User: A tyrosine on a helix of the HicA-like toxin, from a bacterial HicAB toxin-antitoxin system, lies where two loops of a designed nanobody meet. How does the nanobody sit there?

Target: MTIGANSDTMRHEQKIIEQMRGEPANVRFNDLFKVCETYFGTARQSGSSHAVFKMPWPGDPRVNIQNDHGKAKVYQVRQVLEAIDKLKERQS

Starting nanobody: QLQLVESGGGLVQAGGSMRLSCAASGSIALLLMGWHRQAPGKQRELVAAIAADVAYYDDSVKGRFTISRDNTKNTVYLQMNSLKVEDTAVYYCAKYLDWLGEADYWGQGTQVTVSS

Structure prediction before any mutation:
Amino acid sequence: MTIGANSDTMRHEQKIIEQMRGEPANVRFNDLFKVCETYFGTARQSGSSHAVFKMPWPGDPRVNIQNDHGKAKVYQVRQVLEAIDKLKERQS
Amino acid sequence: QLQLVESGGGLVQAGGSMRLSCAASGSIALLLMGWHRQAPGKQRELVAAIAADVAYYDDSVKGRFTISRDNTKNTVYLQMNSLKVEDTAVYYCAKYLDWLGEADYWGQGTQVTVSS
Repeated sequence: MTIGANSDTMRHEQKIIEQMRGEPANVRFNDLFKVCETYFGTARQSGSSHAVFKMPWPGDPRVNIQNDHGKAKVYQVRQVLEAIDKLKERQS
Repeated sequence: QLQLVESGGGLVQAGGSMRLSCAASGSIALLLMGWHRQAPGKQRELVAAIAADVAYYDDSVKGRFTISRDNTKNTVYLQMNSLKVEDTAVYYCAKYLDWLGEADYWGQGTQVTVSS
């Protein structure tokens, strides 16, 4: 199923997600932040060096992302991907 | 400041269909948008929400309702099929802070009444 009227916006985020999967060490913090806002909503805490997003499943889980000289941390990129996949599993 | 205006509500017989629309005053492409409803004497409850290519549905509407959006029109839709009397409520469009259902912008609401 393709997303109709969202195609151009989704193409940008999908390119970032492809980079996250293929080259997680090269992901820019600002790109990761935009993916997080798009999928998770408004950060519960944010600044120039970090952002925290709440997840909807039990245990009050959070995804934290940190700015490392303009880049995202690899393990946090992977945590974001896992959270997105979990959101997609919940909708089915 | 985002303004949300719902339309499409009304009276429908059980088993029928109805489509709600929510027109936004600005871009919704990167926002988490959705629908709450409030039946008489009950708390407002999350019905469905959409962000990016992810949609969520309350178990009570899964398989019967479909949320969608048209970002070129800044509009969110709720297609409601196989309507039941218990779907009777005021339906509110919302922009959510996150998937936990807290919203920072609400529409005025549109009444949906399902008669048996």

Reply: The structures and binding outcomes here are all computational predictions, and none comes from an assay. Numbering is sequential along each chain, not an antibody scheme. The tyrosine is target Y39. The binder's CDR2 residues A52, D53 and V54 gather around it, while W99 in CDR3 hydrogen-bonds to its backbone. Each candidate is compared with the baseline, the best design so far.

User: What do L30H and V54D do to the binder?

Reply: Computed binding goes down sharply. In the baseline, L30 in CDR1 rests on target T9, and V54 on target Y39, L87 and K88. The candidate has no reliable pose. A charge may suit that largely hydrophobic patch poorly, but either edit could be responsible.

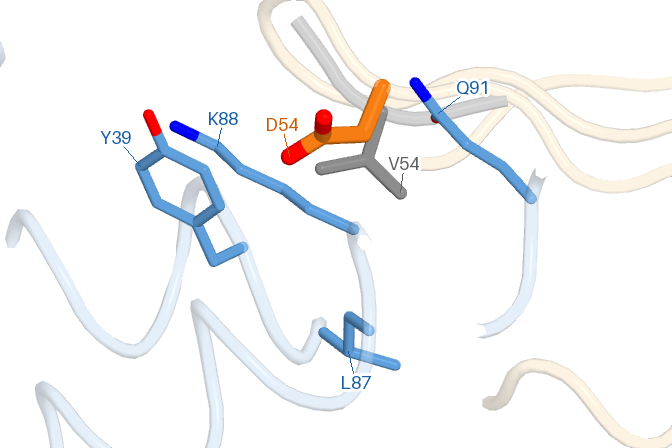
V54D is overlaid on the baseline pose near Y39, L87 and K88, with the old side chain gray, the new one orange and target residues blue. These views use one predicted model apiece and draw its polar contacts as dashes; the text goes by what most predictions agree on, which may be fewer bonds.

User: And W99F alone?

Reply: It is predicted to destabilize the complex severely. Besides its hydrogen bond, W99 lies against target F40, P56 and L87. Phenylalanine is smaller and lacks the ring NH, which may explain why no convincing arrangement emerges.

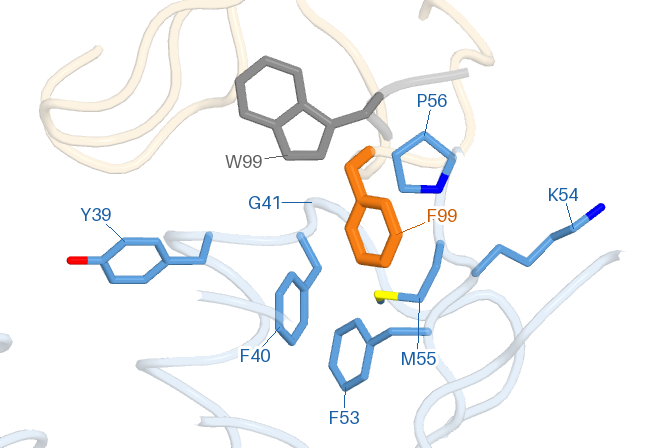
W99F is overlaid on the baseline pose beside target Y39, F40 and P56.

User: What about L30I with A52T?

Reply: The pair is predicted to impair binding greatly. Binder L30 touches target T9, and A52 fits against target M10 and Y39. Both replacements branch near the backbone and might crowd those spots, though their placement is uncertain.

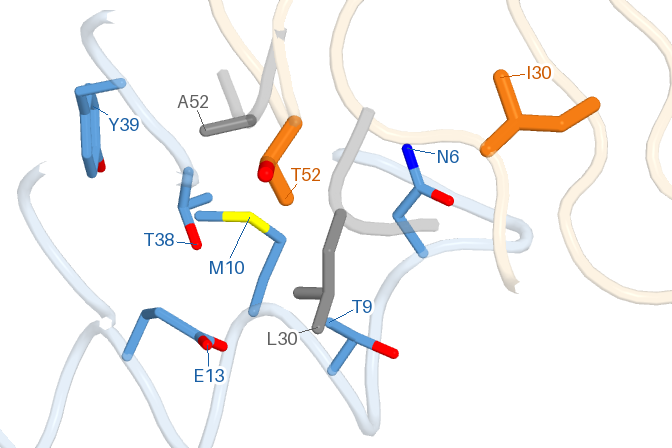
A52T and L30I are superimposed on the baseline pose near target T9, M10 and Y39.

User: How do V54I and Y56L fare?

Reply: Computed binding goes up, and both edits enter the baseline. I54 keeps valine's contacts with target Y39, L87 and K88. Also in CDR2, Y56 only grazes target R90, whereas L56 settles against R90 and Q91. Binder L97 gains packing against target T42, while W99 loses it against F40. A closer fit along the helix plausibly helps, but neither edit is isolated.

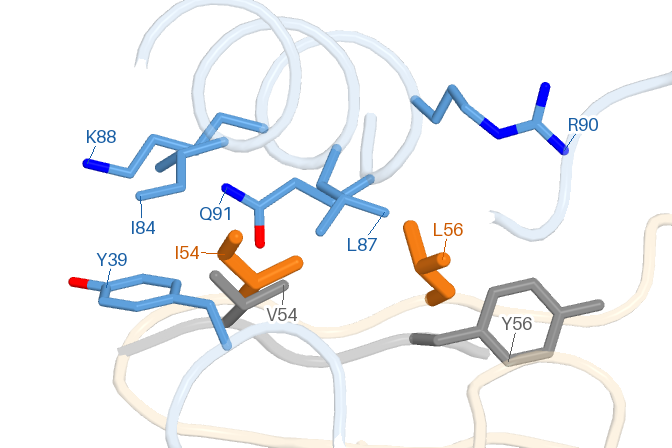
V54I and Y56L appear with target Y39, L87, K88, R90 and Q91.

User: What happens with L32V and W99L?

Reply: They are predicted to destabilize the complex strongly, leaving no dependable pose. L32 in CDR1 just brushes target F40 and G41. Leucine at 99 cannot supply tryptophan's hydrogen bond to target Y39, a likely part of the cost.

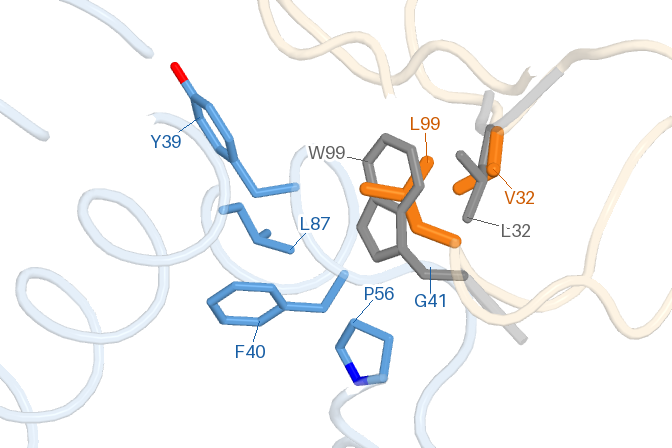
W99L and L32V are overlaid on the baseline pose near target Y39, G41 and P56.

User: And L31N with A52R?

Reply: Computed binding goes far down, and the candidate cannot be placed reliably. L31 in CDR1 has no lasting target contact. Arginine may be too bulky where binder A52 meets target Y39, although the other edit could also disturb its loop.

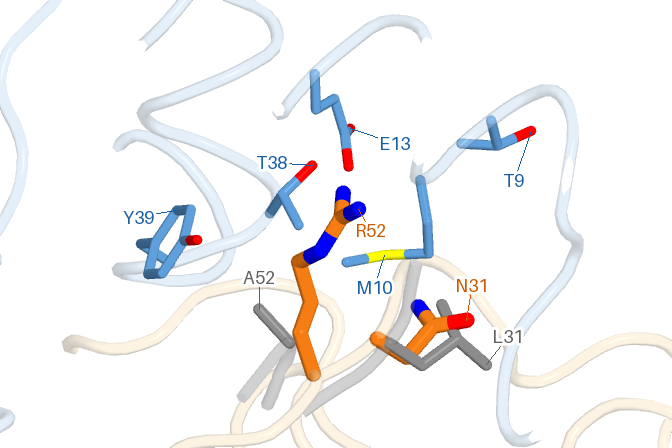
A52R and L31N are set on the baseline pose near target M10, T38 and Y39.

User: What do L56V and L100D give?

Reply: They are predicted to impair binding. The shorter V56 keeps target Q91 but loses R90, while I54 picks up Q91. In CDR3, D100 still touches target P56 but trades leucine's packing against K54 for a salt bridge. That charge pair apparently does not repay the lost packing.

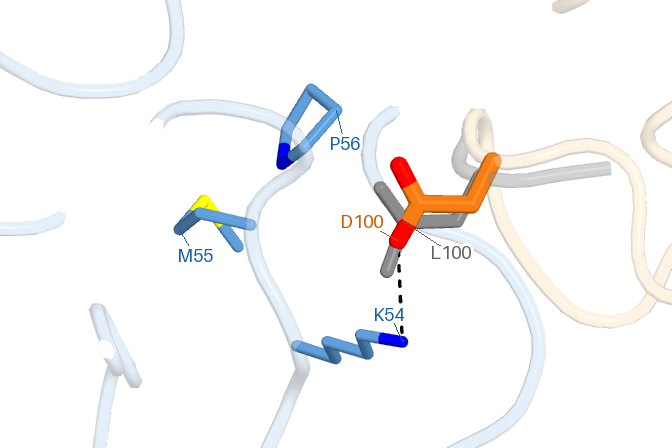
L100D appears beside target K54, M55 and P56.

User: How about L30T and D98Y?

Reply: Computed binding goes down steeply, with no trustworthy pose. Threonine offers target T9 less hydrophobic surface than leucine, and tyrosine cannot keep the salt bridge from D98 in CDR3 to target R44. Either loss could matter.

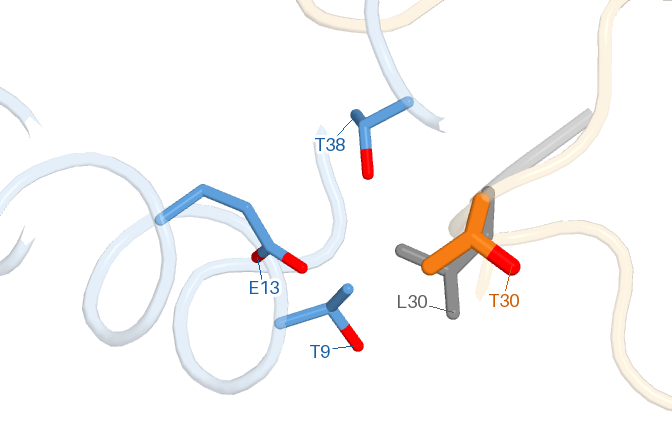
L30T appears with target T9, E13 and T38.

User: And L56N with E102P?

Reply: This candidate is predicted to destabilize the complex greatly, and its geometry is unresolved. Polar asparagine replaces the leucine lying on target R90 and Q91. Proline removes the charge that pairs binder E102 with target R44, and may also distort CDR3.

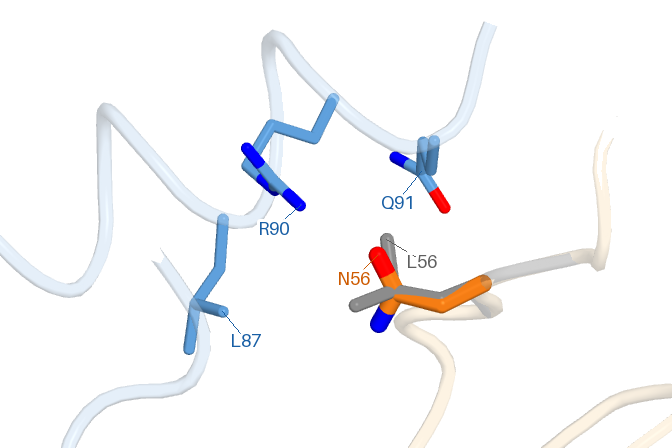
L56N is overlaid on the baseline pose beside target L87, R90 and Q91.

User: What comes of A51L and W99T?

Reply: Together they are predicted to impair binding severely. A51 in CDR2 skims target T38, and W99 spans target Y39, P56 and L87. No clear pose remains, but threonine seems too short to cover that span, and leucine may add crowding.

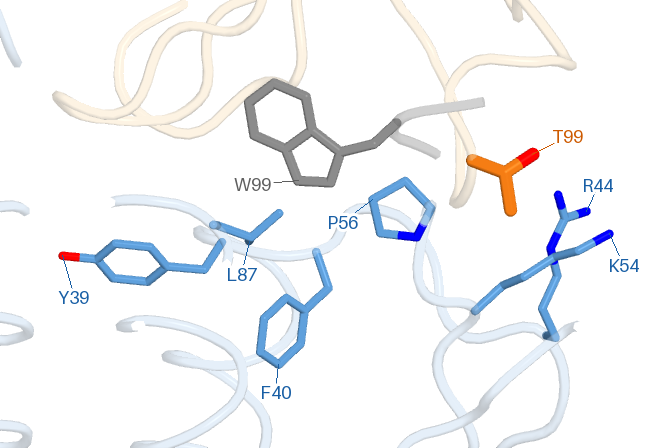
W99T is superimposed on the baseline pose near target Y39, P56 and L87.

User: What about L30F and K95R?

Reply: They are predicted to stabilize the complex, so both carry forward. F30 keeps the contact with target T9 and extends to E13. In CDR3, R95 hydrogen-bonds to target T42, which lysine scarcely reaches. The broader ring, the new bond or both could account for the gain.

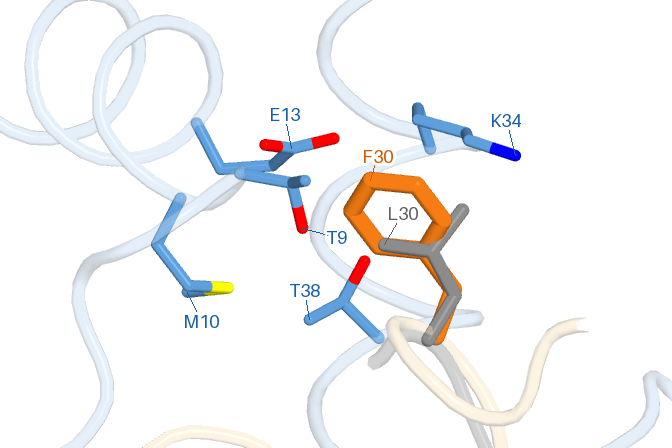
L30F appears with target T9, M10 and E13.

User: And A51V by itself?

Reply: Computed binding goes down sharply. Binder A51 only lightly touches target T38 and Y39, yet valine leaves no credible pose. Those contacts explain little; perhaps the loop has no room for two more methyl groups.

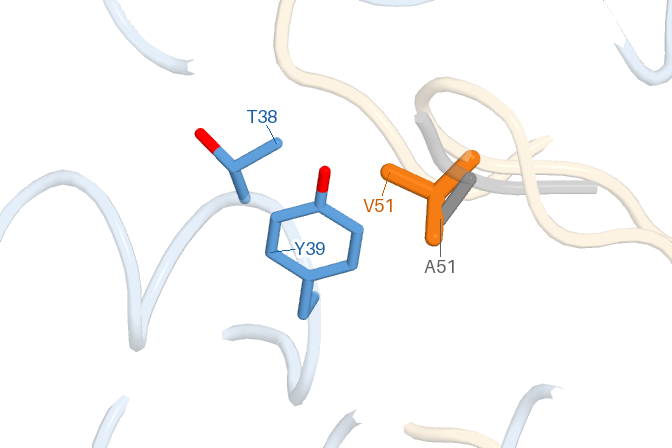
A51V is overlaid on the baseline pose beside target T38 and Y39.

User: What does Y96G do?

Reply: It is predicted to improve binding and joins the baseline. Y96 in CDR3 has no steady partner on the target, and G96 merely grazes target T42. Three polar links disappear: binder D53 to target Y39, R95 to T42, and E102 to R44. The contacts do not explain the gain, though glycine might let the loop relax.

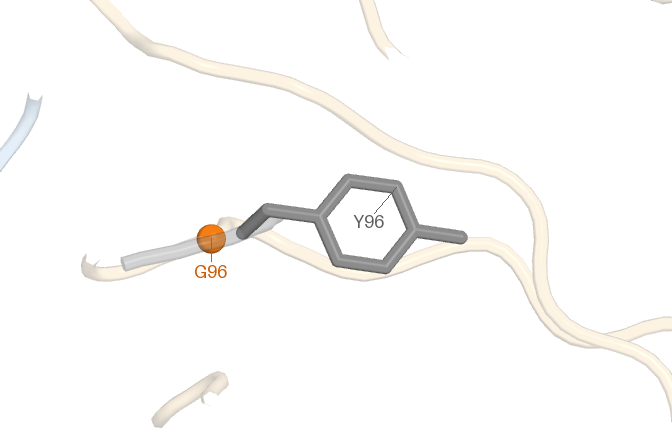
Y96G is shown with no target residue close enough to draw.

User: How do F30R and D53W compare?

Reply: Computed binding goes down. R30 forms a salt bridge with target E13 but gives up the ring's packing against T9 and E13. W53 leans on target N6 and loses aspartate's salt bridge to K88. The new contacts seem worth less than the old.

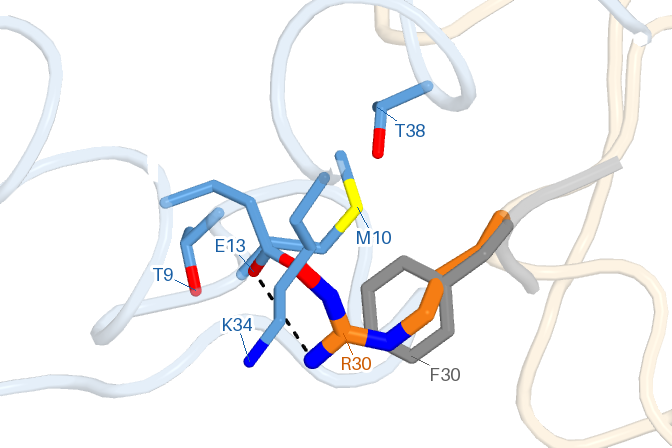
F30R appears with target T9, M10 and E13.

User: And A51R with L100F?

Reply: These edits are predicted to destabilize the complex strongly, with no settled pose. Binder A51 sits at the edge of target T38 and Y39, and L100 rests on target K54 and P56. Both replacements are larger, so crowding is plausible.

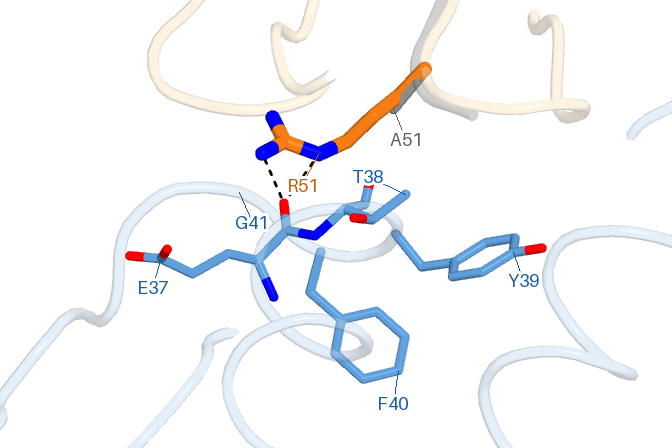
A51R is set on the baseline pose near target E37, T38 and Y39.

User: What about L32Y and A55N?

Reply: They are predicted to impair binding greatly, and the pose becomes uncertain. Binder L32 now lies against target G41, where tyrosine may not fit. A55 in CDR2 hydrogen-bonds to target Q91 through its backbone, which asparagine retains, so any harm there may be indirect.

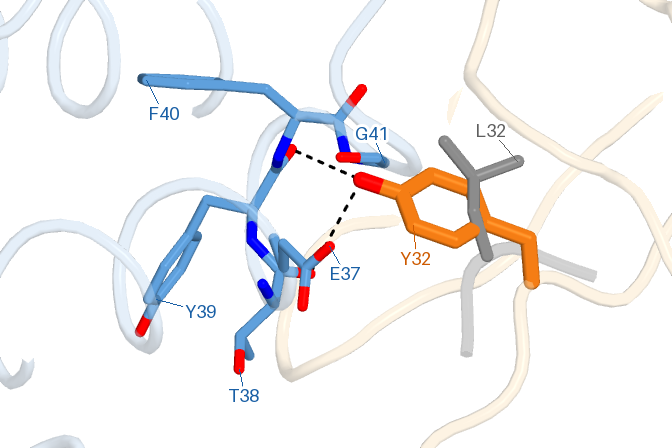
L32Y is overlaid on the baseline pose near target Y39, F40 and G41.

User: Which design ranks highest overall?

Reply: The one carrying L30F, V54I, Y56L, K95R and Y96G. Its computed binding is far above the start's, and its interface is modelled with confidence.

Its sequence is: QLQLVESGGGLVQAGGSMRLSCAASGSIAFLLMGWHRQAPGKQRELVAAIAADIALYDDSVKGRFTISRDNTKNTVYLQMNSLKVEDTAVYYCARGLDWLGEADYWGQGTQVTVSS

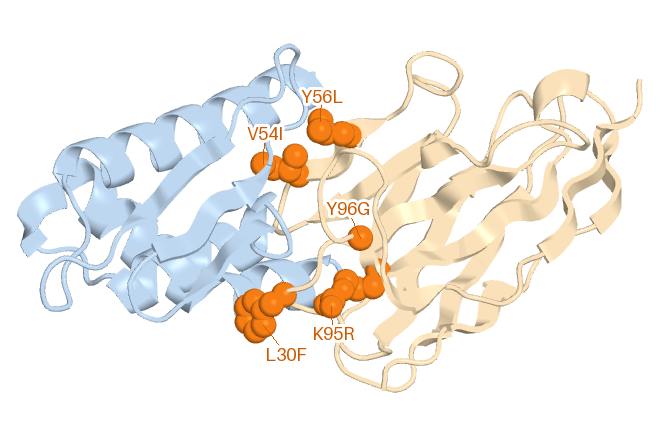
The whole complex shows the target in pale blue and the binder in pale orange, with side chains that differ from the start as orange spheres.

User: So what does this target want from a binder?

Reply: The predictions favor close hydrophobic packing around target Y39 and L87. That means tryptophan at binder 99, offering both a broad ring and a hydrogen bond, and aliphatic side chains at 54 and 56. They favor alanine at 51, where even valine is costly, and allow a gain from glycine at 96.

Less certainly, since the edits come in pairs, they favor a small residue at binder 52, phenylalanine at 30 against target T9 and E13, and leucine at 100 against target K54 and P56. Polar support comes from binder D53 pairing with target K88, and from the backbones of A55 and L97 bonding to target Q91 and T42. The predictions argue against shrinking 99, enlarging 51 or 52, or exchanging packing at 30 or 100 for a salt bridge.